# Designing an antibody Fv against ScpB

The target is ScpB, a subunit of the SMC-Scp complex, from a Candidatus Lokiarchaeota archaeon. The site is mostly helical, with contributions from loops and strands.

Target sequence: MENSLKNQIETIILQILYNEKSVKSTTLLVEKVLEKTFEEKITISEINIKEIINQMDKENKIHFTQKEGWRIHI

Starting Fv: VH: EVQLVESGGGLVQPGGSLRLSCAASGFTLSFADMHWVRQAPGKGLEWVASIDTLTGQTSYADSVKGRFTISADTSKNTAYLQMNSLRAEDTAVYYCARESLLLVSGGFTFAILEYWGQGTLVTVSS VL: DIQMTQSPSSLSASVGDRVTITCRASQSIYSSLAWYQQKPGKAPKLLIYSYTNLASGVPSRFSGSRSGTDFTLTISSLQPEDFATYYCQQVNRYNGIWTFGQGTKVEIK

Predicted complex (target, then binder):
């Protein structure tokens, strides 16, 4: 995956989570990302978005809990 | 080619336990939403459970909540359904299925069960 | 929980007939409905998603529509291979609960 595309998707994910505080499920987060990428004319697959989410979690940029879902990690 | 193969079905007495397996191939389970759907003989489809394998988040139908546990072992590319406190009404063919998000107009998406296994029969009888 | 009620439970029709199957949601589900076809001894197959979109490879004789909480699957000219049971299905995206209708069996007569 091109680093520029990965950075664009990471930015979108962080913007969604900043604005909404948390998103309850991975499916909802992916749906919101796909809606934004459609608006910005970015082509990306569901699986590539999930790969990016997983990597951001491993890098401690975002975090999942059962109570709150996905949120930004500080 | 995506394939799902269920196993572990059989005859079990009421109050017993059984573990079903769903071996996946053609995709990595690590990024999948996996489901179990059952169908009693001559009856309709009933959704049972789902798991987000990325996070471990699960959901259950009320009819099985507290008795059934869905899980996944990504190192074996296999999903499971642990069924405890089995009842006669749990008699069914159990399918595993993989969820997919399909695009609709305007950038919106819709979740469906795109890939299904062949099913495994569970019979709960005295 | 959202209940999905299909009607009729079964029907008999001849090749070439127009067949209509209805699924009613117990509360508003907007466009959040799919239709599946299941043949005896086989797993279900997706026909229609988001109430009106045909899945890849599905013949154009299948169509879906909505009026409020009533969703309709139509087969414009029934073919021999359309012997099957048809299910509607919805998902609540916030609690992750999936619900199927009870099914409609289509028999050729």

Binder residues carry the prefix H: or L: for the heavy or light chain, and target residues carry none. Numbering is sequential along each chain. The site includes helical residues between T26 and F38 and between E46 and N54, together with F64 and W70 on strands. All structures and outcomes here are computed, and none has been tested by experiment.

1. The predicted outcome of H:L101D, H:G107Y, L:R93Y and L:Y94S is a large loss of binding relative to the starting design. Originally, H:L101 lies against E31 and E46, L:R93 forms a salt bridge with E31, and L:Y94 touches L28. The mutant cannot be placed reliably, but adding an acid near two glutamates while removing a positive charge plausibly causes repulsion.

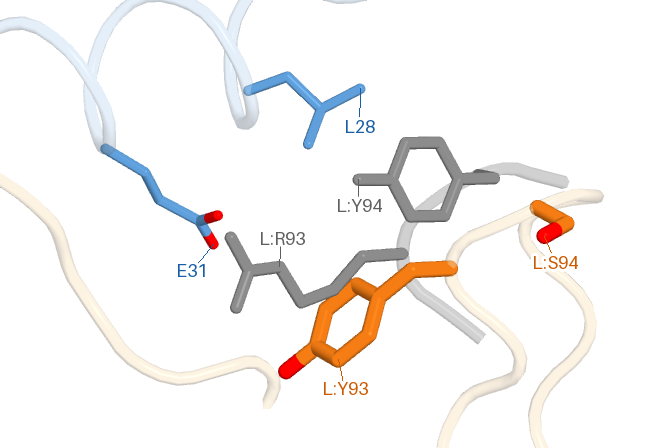
L:R93Y and L:Y94S are overlaid on the earlier pose near L28 and E31, with old side chains gray, new ones orange and target residues blue. Each close-up shows one of several predicted models, with close polar atoms joined by dashes; the text follows the consensus of the predictions, so the two can differ.

2. Next to the starting design, the H:E99Q mutant is predicted to bind far better. The glutamate only grazes T27, whereas glutamine hydrogen-bonds to it, and H:L54 gains contact with I53. An amide of nearly the same size probably helps by supplying a hydrogen-bond donor and removing negative charge near an acidic surface. This mutant becomes the current lead.

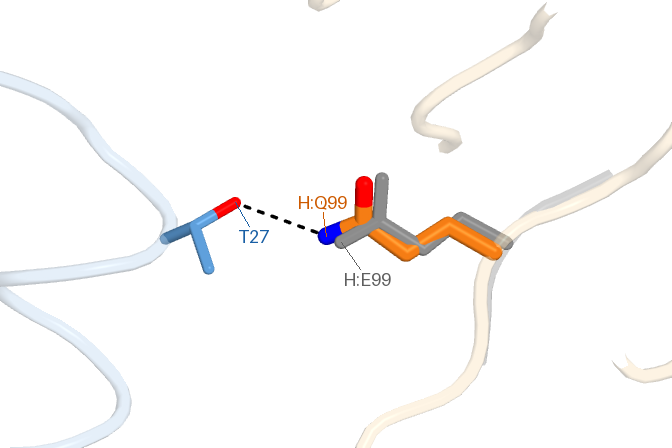
H:E99Q is shown beside T27.

3. Comparing H:L54F, H:F108I, H:A111P and L:R93Y with the current lead gives much weaker computed binding. H:F54 adds contacts with T26 and W70, but H:I108 has little hold on E35, and L:Y93 replaces the E31 salt bridge with a neutral hydrogen bond. Proline may also constrain CDR-H3. Wider contact at one position need not improve the whole interface.

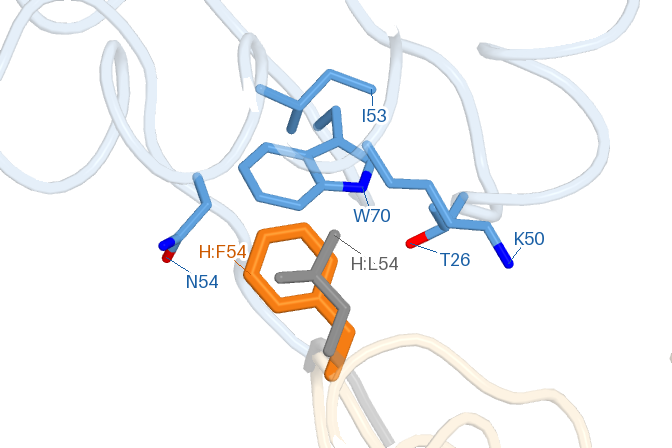
H:L54F is shown with T26, K50, I53, N54 and W70.

4. Against the current lead, H:D52G is predicted to make a poorer binder. The aspartate hydrogen-bonds to T26, while glycine makes no lasting contact. This isolated change supports a role for that bond, although added flexibility in CDR-H2 may also matter.

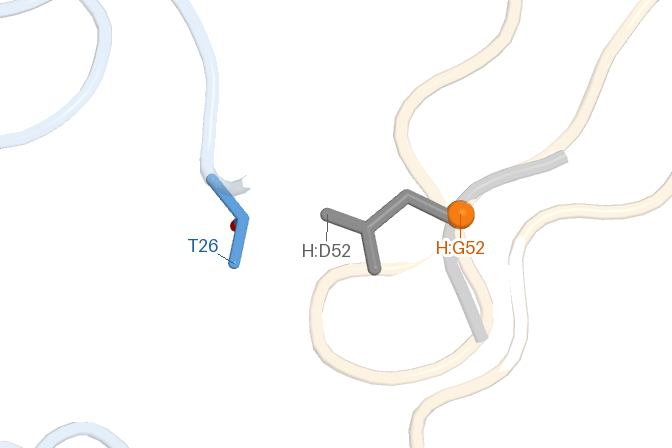
H:D52G is shown beside T26.

5. After L:G96M, affinity is expected to stay about level with the current lead. Methionine reaches S25, where glycine has no stable contact. Touching this small polar loop residue apparently adds little, and the change is not kept.

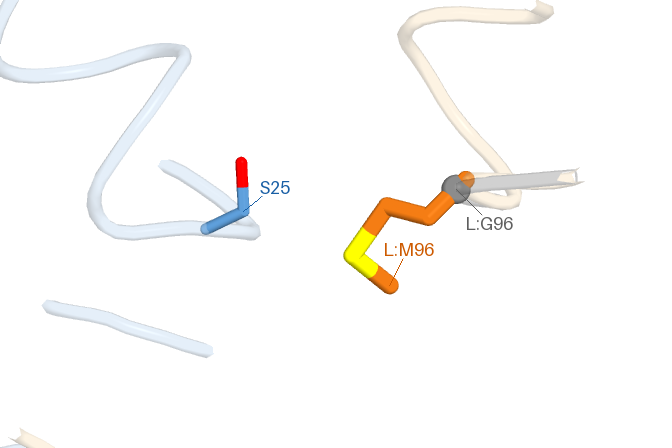
L:G96M is shown beside S25.

6. The predicted outcome of H:D52L, H:L54H, H:T58S and H:G107Y is a large loss of binding. No dependable pose emerges. Leucine cannot reproduce the side-chain hydrogen bond from H:D52 to T26, and histidine makes the position facing I53 and N54 more polar. Either could contribute.

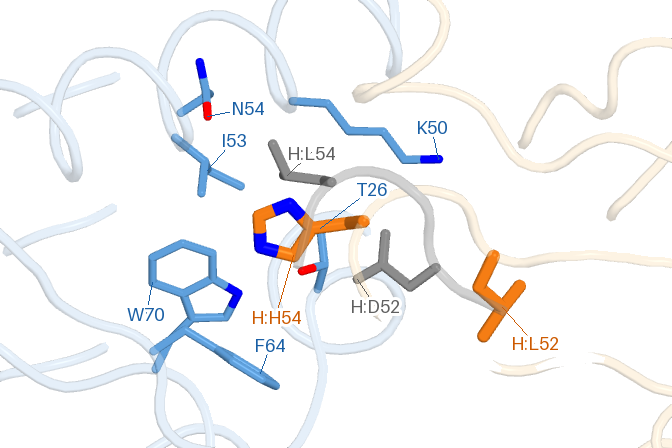
H:L54H and H:D52L are shown with target residues including T26, I53 and N54.

7. Next to the current lead, the mutant with H:F31Y, H:L101Y, H:G106K and H:G107L is predicted to bind far worse. H:Y31 adds a hydrogen bond to N54, H:Y101 adds one to T27, and H:K106 rests on F38. However, H:Q57 loses its bond to the K24 backbone, and H:F108 its packing against E35. The bulkier side chains may shift the fit, though the contacts do not explain so large a loss.

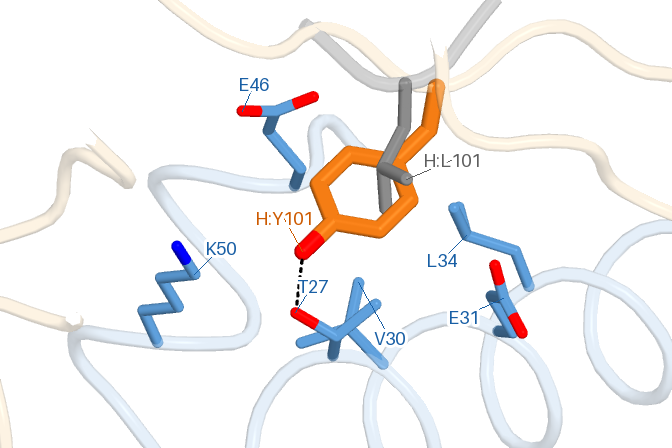
H:L101Y is shown with T27, V30, E31, L34, E46 and K50.

8. Comparing H:V104M with the current lead gives about the same computed binding. Neither side chain steadily engages the target, and H:L54 loses its contact with I53 at no evident cost. Valine stays.

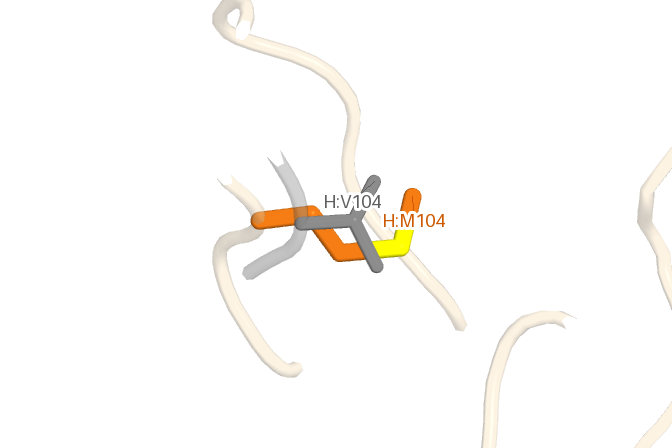
H:V104M is shown with no target residue close enough to draw.

9. Against the current lead, H:F31D, H:D52T, H:G107E and L:Y94M are predicted to make a much poorer binder. In the lead, H:F31 spreads across I47, K50, E51 and N54. The mutant's placement is uncertain, but it gives up that ring and introduces acids at positions near E51 and E35, which may combine lost packing with repulsion.

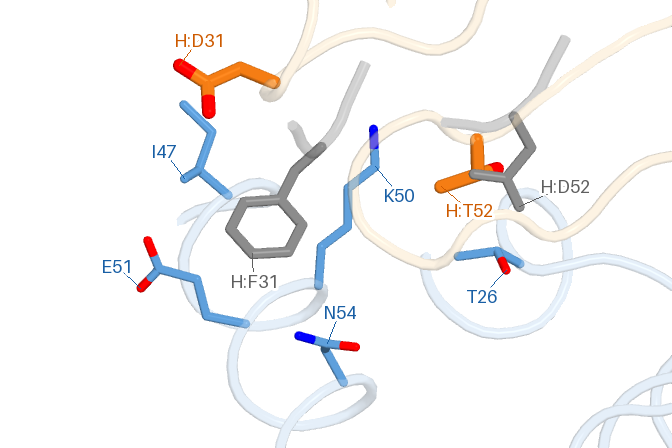
H:F31D and H:D52T are shown with T26, I47, K50, E51 and N54.

10. After H:D52I, H:T58L, H:T109S and L:Y94E, expected affinity falls far below that of the current lead. Without a reliable pose, the reasons must be inferred. Isoleucine cannot keep the hydrogen bond to T26, serine offers L34 less surface than threonine, and glutamate is a poor substitute for the ring against L28.

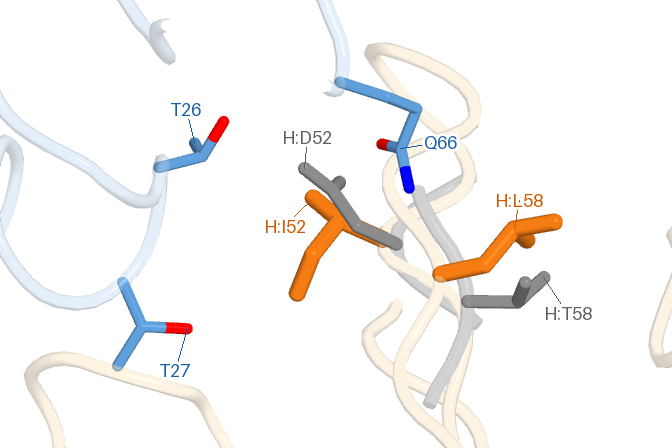
H:D52I and H:T58L are shown with T26, T27 and Q66.

11. The predicted outcome of H:D33L, H:Q57V, H:Q99N and H:L101R is a large loss of binding. The lead has a salt bridge from H:D33 to K50 and a hydrogen bond from H:Q57 to the K24 backbone, neither of which a nonpolar side chain can make. Asparagine may also be too short to reach T27, although the mutant's contacts remain unresolved.

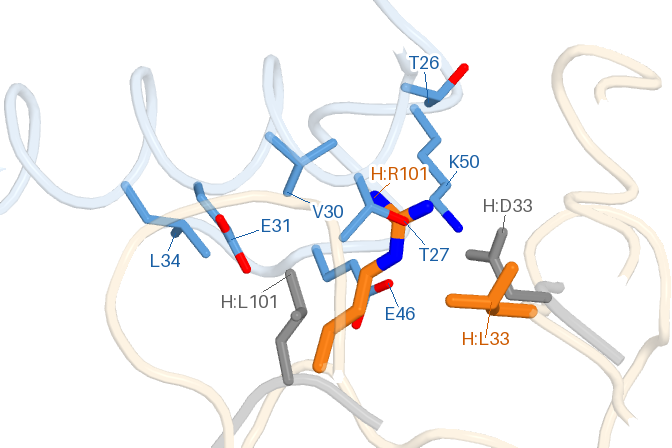
H:L101R and H:D33L are overlaid on the earlier pose near target residues including E31, E46 and K50.

12. Next to the current lead, the mutant with H:L54I, H:T58I, L:R93S and L:Y94M is predicted to bind worse. Packing at H:54 moves from I53 and N54 to K50 and W70, while CDR-L3 lets go of both E31 and L28. These light-chain losses plausibly outweigh a new backbone hydrogen bond from H:L101 to E46.

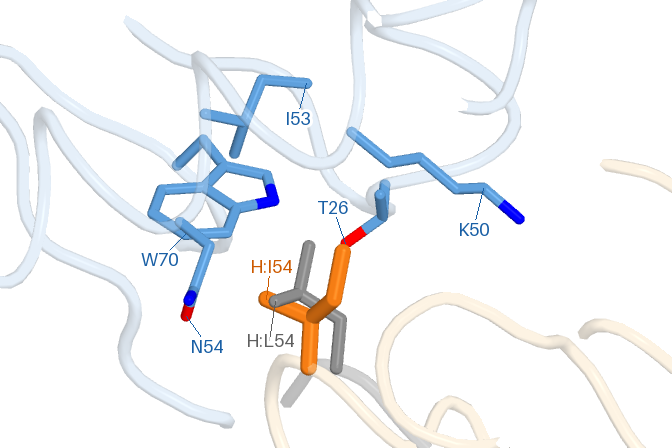
H:L54I is shown with T26, K50, I53, N54 and W70.

13. Comparing H:F31H, H:A32Q, H:G107K and L:R93K with the current lead gives much weaker computed binding. Histidine retains contact with K50 and N54 but no longer packs against I47 or E51. Contacts from H:L54 to I53 and from H:F108 to E35 also go. Since L:K93 preserves the E31 salt bridge, reduced heavy-chain packing is a likelier cause.

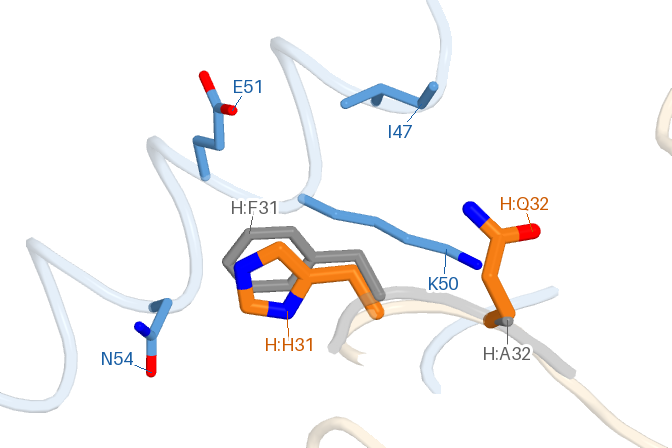
H:F31H and H:A32Q are shown with I47, K50, E51 and N54.

14. Against the current lead, H:S100K, H:L101I, H:F108Y and L:N92D are predicted to make a better binder. Isoleucine keeps leucine's contacts with V30, E31 and E46, adding packing against T27 and a backbone hydrogen bond to E46. Nearby, H:L103 meets F38, and H:T109 touches E31 and hydrogen-bonds to E35. H:K100 only brushes E46, though its charge is complementary; H:Y108 makes slight contact with E35, and L:D92 has no steady partner. CDR-H3 seems better seated, but no single change can be credited. All four pass into the current lead.

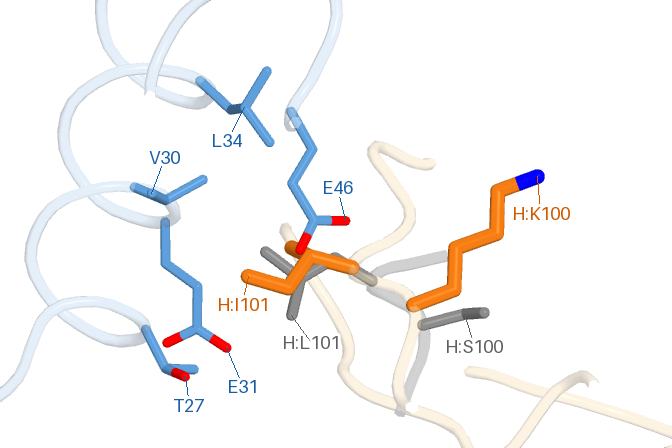
H:L101I and H:S100K are shown with T27, V30, E31, L34 and E46.

15. After L:Y30S, expected affinity roughly matches that of the current lead. Neither residue holds a target contact. Elsewhere, H:I101 reaches L34 and L:N95 hydrogen-bonds to K24, without evident benefit. Tyrosine stays.

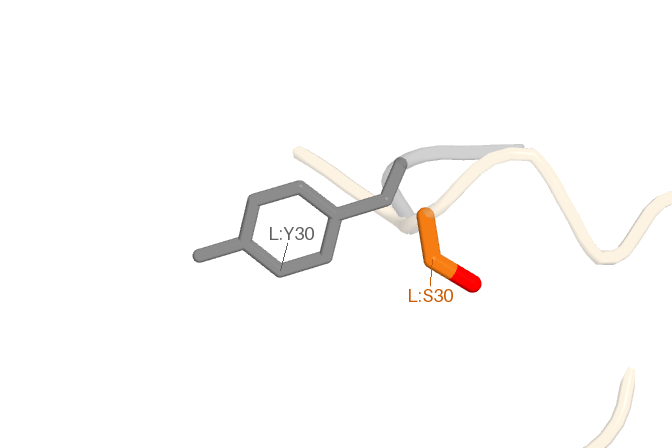
L:Y30S is shown with no target residue close enough to draw.

16. The predicted outcome of H:F31L, H:T55F, H:I101K and L:R93D is a large loss of binding. In the lead, L:R93 pairs with both E31 and E35, so reversing its charge probably creates repulsion. Phenylalanine may crowd F64 and W70 where H:T55 fits, and lysine puts a charge beside V30. The mutant has no trustworthy pose against which to check these ideas.

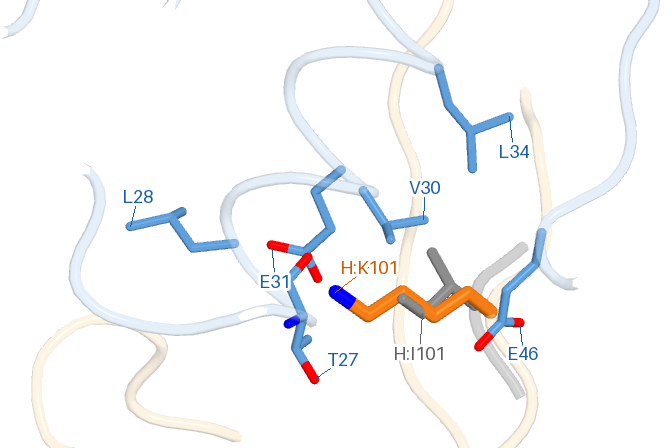
H:I101K is overlaid on the earlier pose near target residues including T27, V30, E31 and E46.

The best design overall is mutant 14, which carries H:E99Q, H:S100K, H:L101I, H:F108Y and L:N92D. Its interface is modelled with confidence, and it is predicted to bind far better than the starting design.

Final Fv: VH: EVQLVESGGGLVQPGGSLRLSCAASGFTLSFADMHWVRQAPGKGLEWVASIDTLTGQTSYADSVKGRFTISADTSKNTAYLQMNSLRAEDTAVYYCARQKILLVSGGYTFAILEYWGQGTLVTVSS VL: DIQMTQSPSSLSASVGDRVTITCRASQSIYSSLAWYQQKPGKAPKLLIYSYTNLASGVPSRFSGSRSGTDFTLTISSLQPEDFATYYCQQVDRYNGIWTFGQGTKVEIK

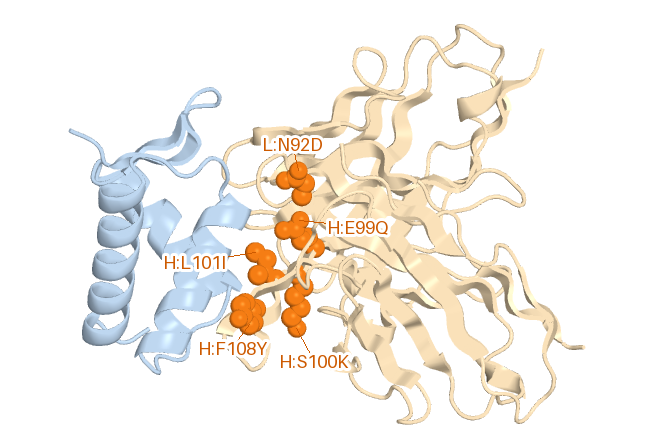
The final complex is shown with the target pale blue, the binder pale orange and the side chains changed from the start as orange spheres.

For this target, the predictions favor polar partners for two adjacent threonines: aspartate at H:52 for T26 and neutral glutamine at H:99 for T27. Single changes support both choices.

The remaining preferences are inferred from contacts and combined changes. The predictions favor phenylalanine at H:31 along I47 to N54, a branched nonpolar residue at H:101 against V30, and leucine at H:54 with threonine at H:55 near W70. H:L103 covers F38, L:Y94 covers L28, and H:Q57 and H:T109 supply hydrogen bonds. Charges are matched by aspartate at H:33 for K50 and arginine at L:93 for E31 and E35. Charge at H:101, replacement of H:G107 and loss of L:R93 appear only in mutants with weaker predicted binding and are best avoided, although none is tested alone.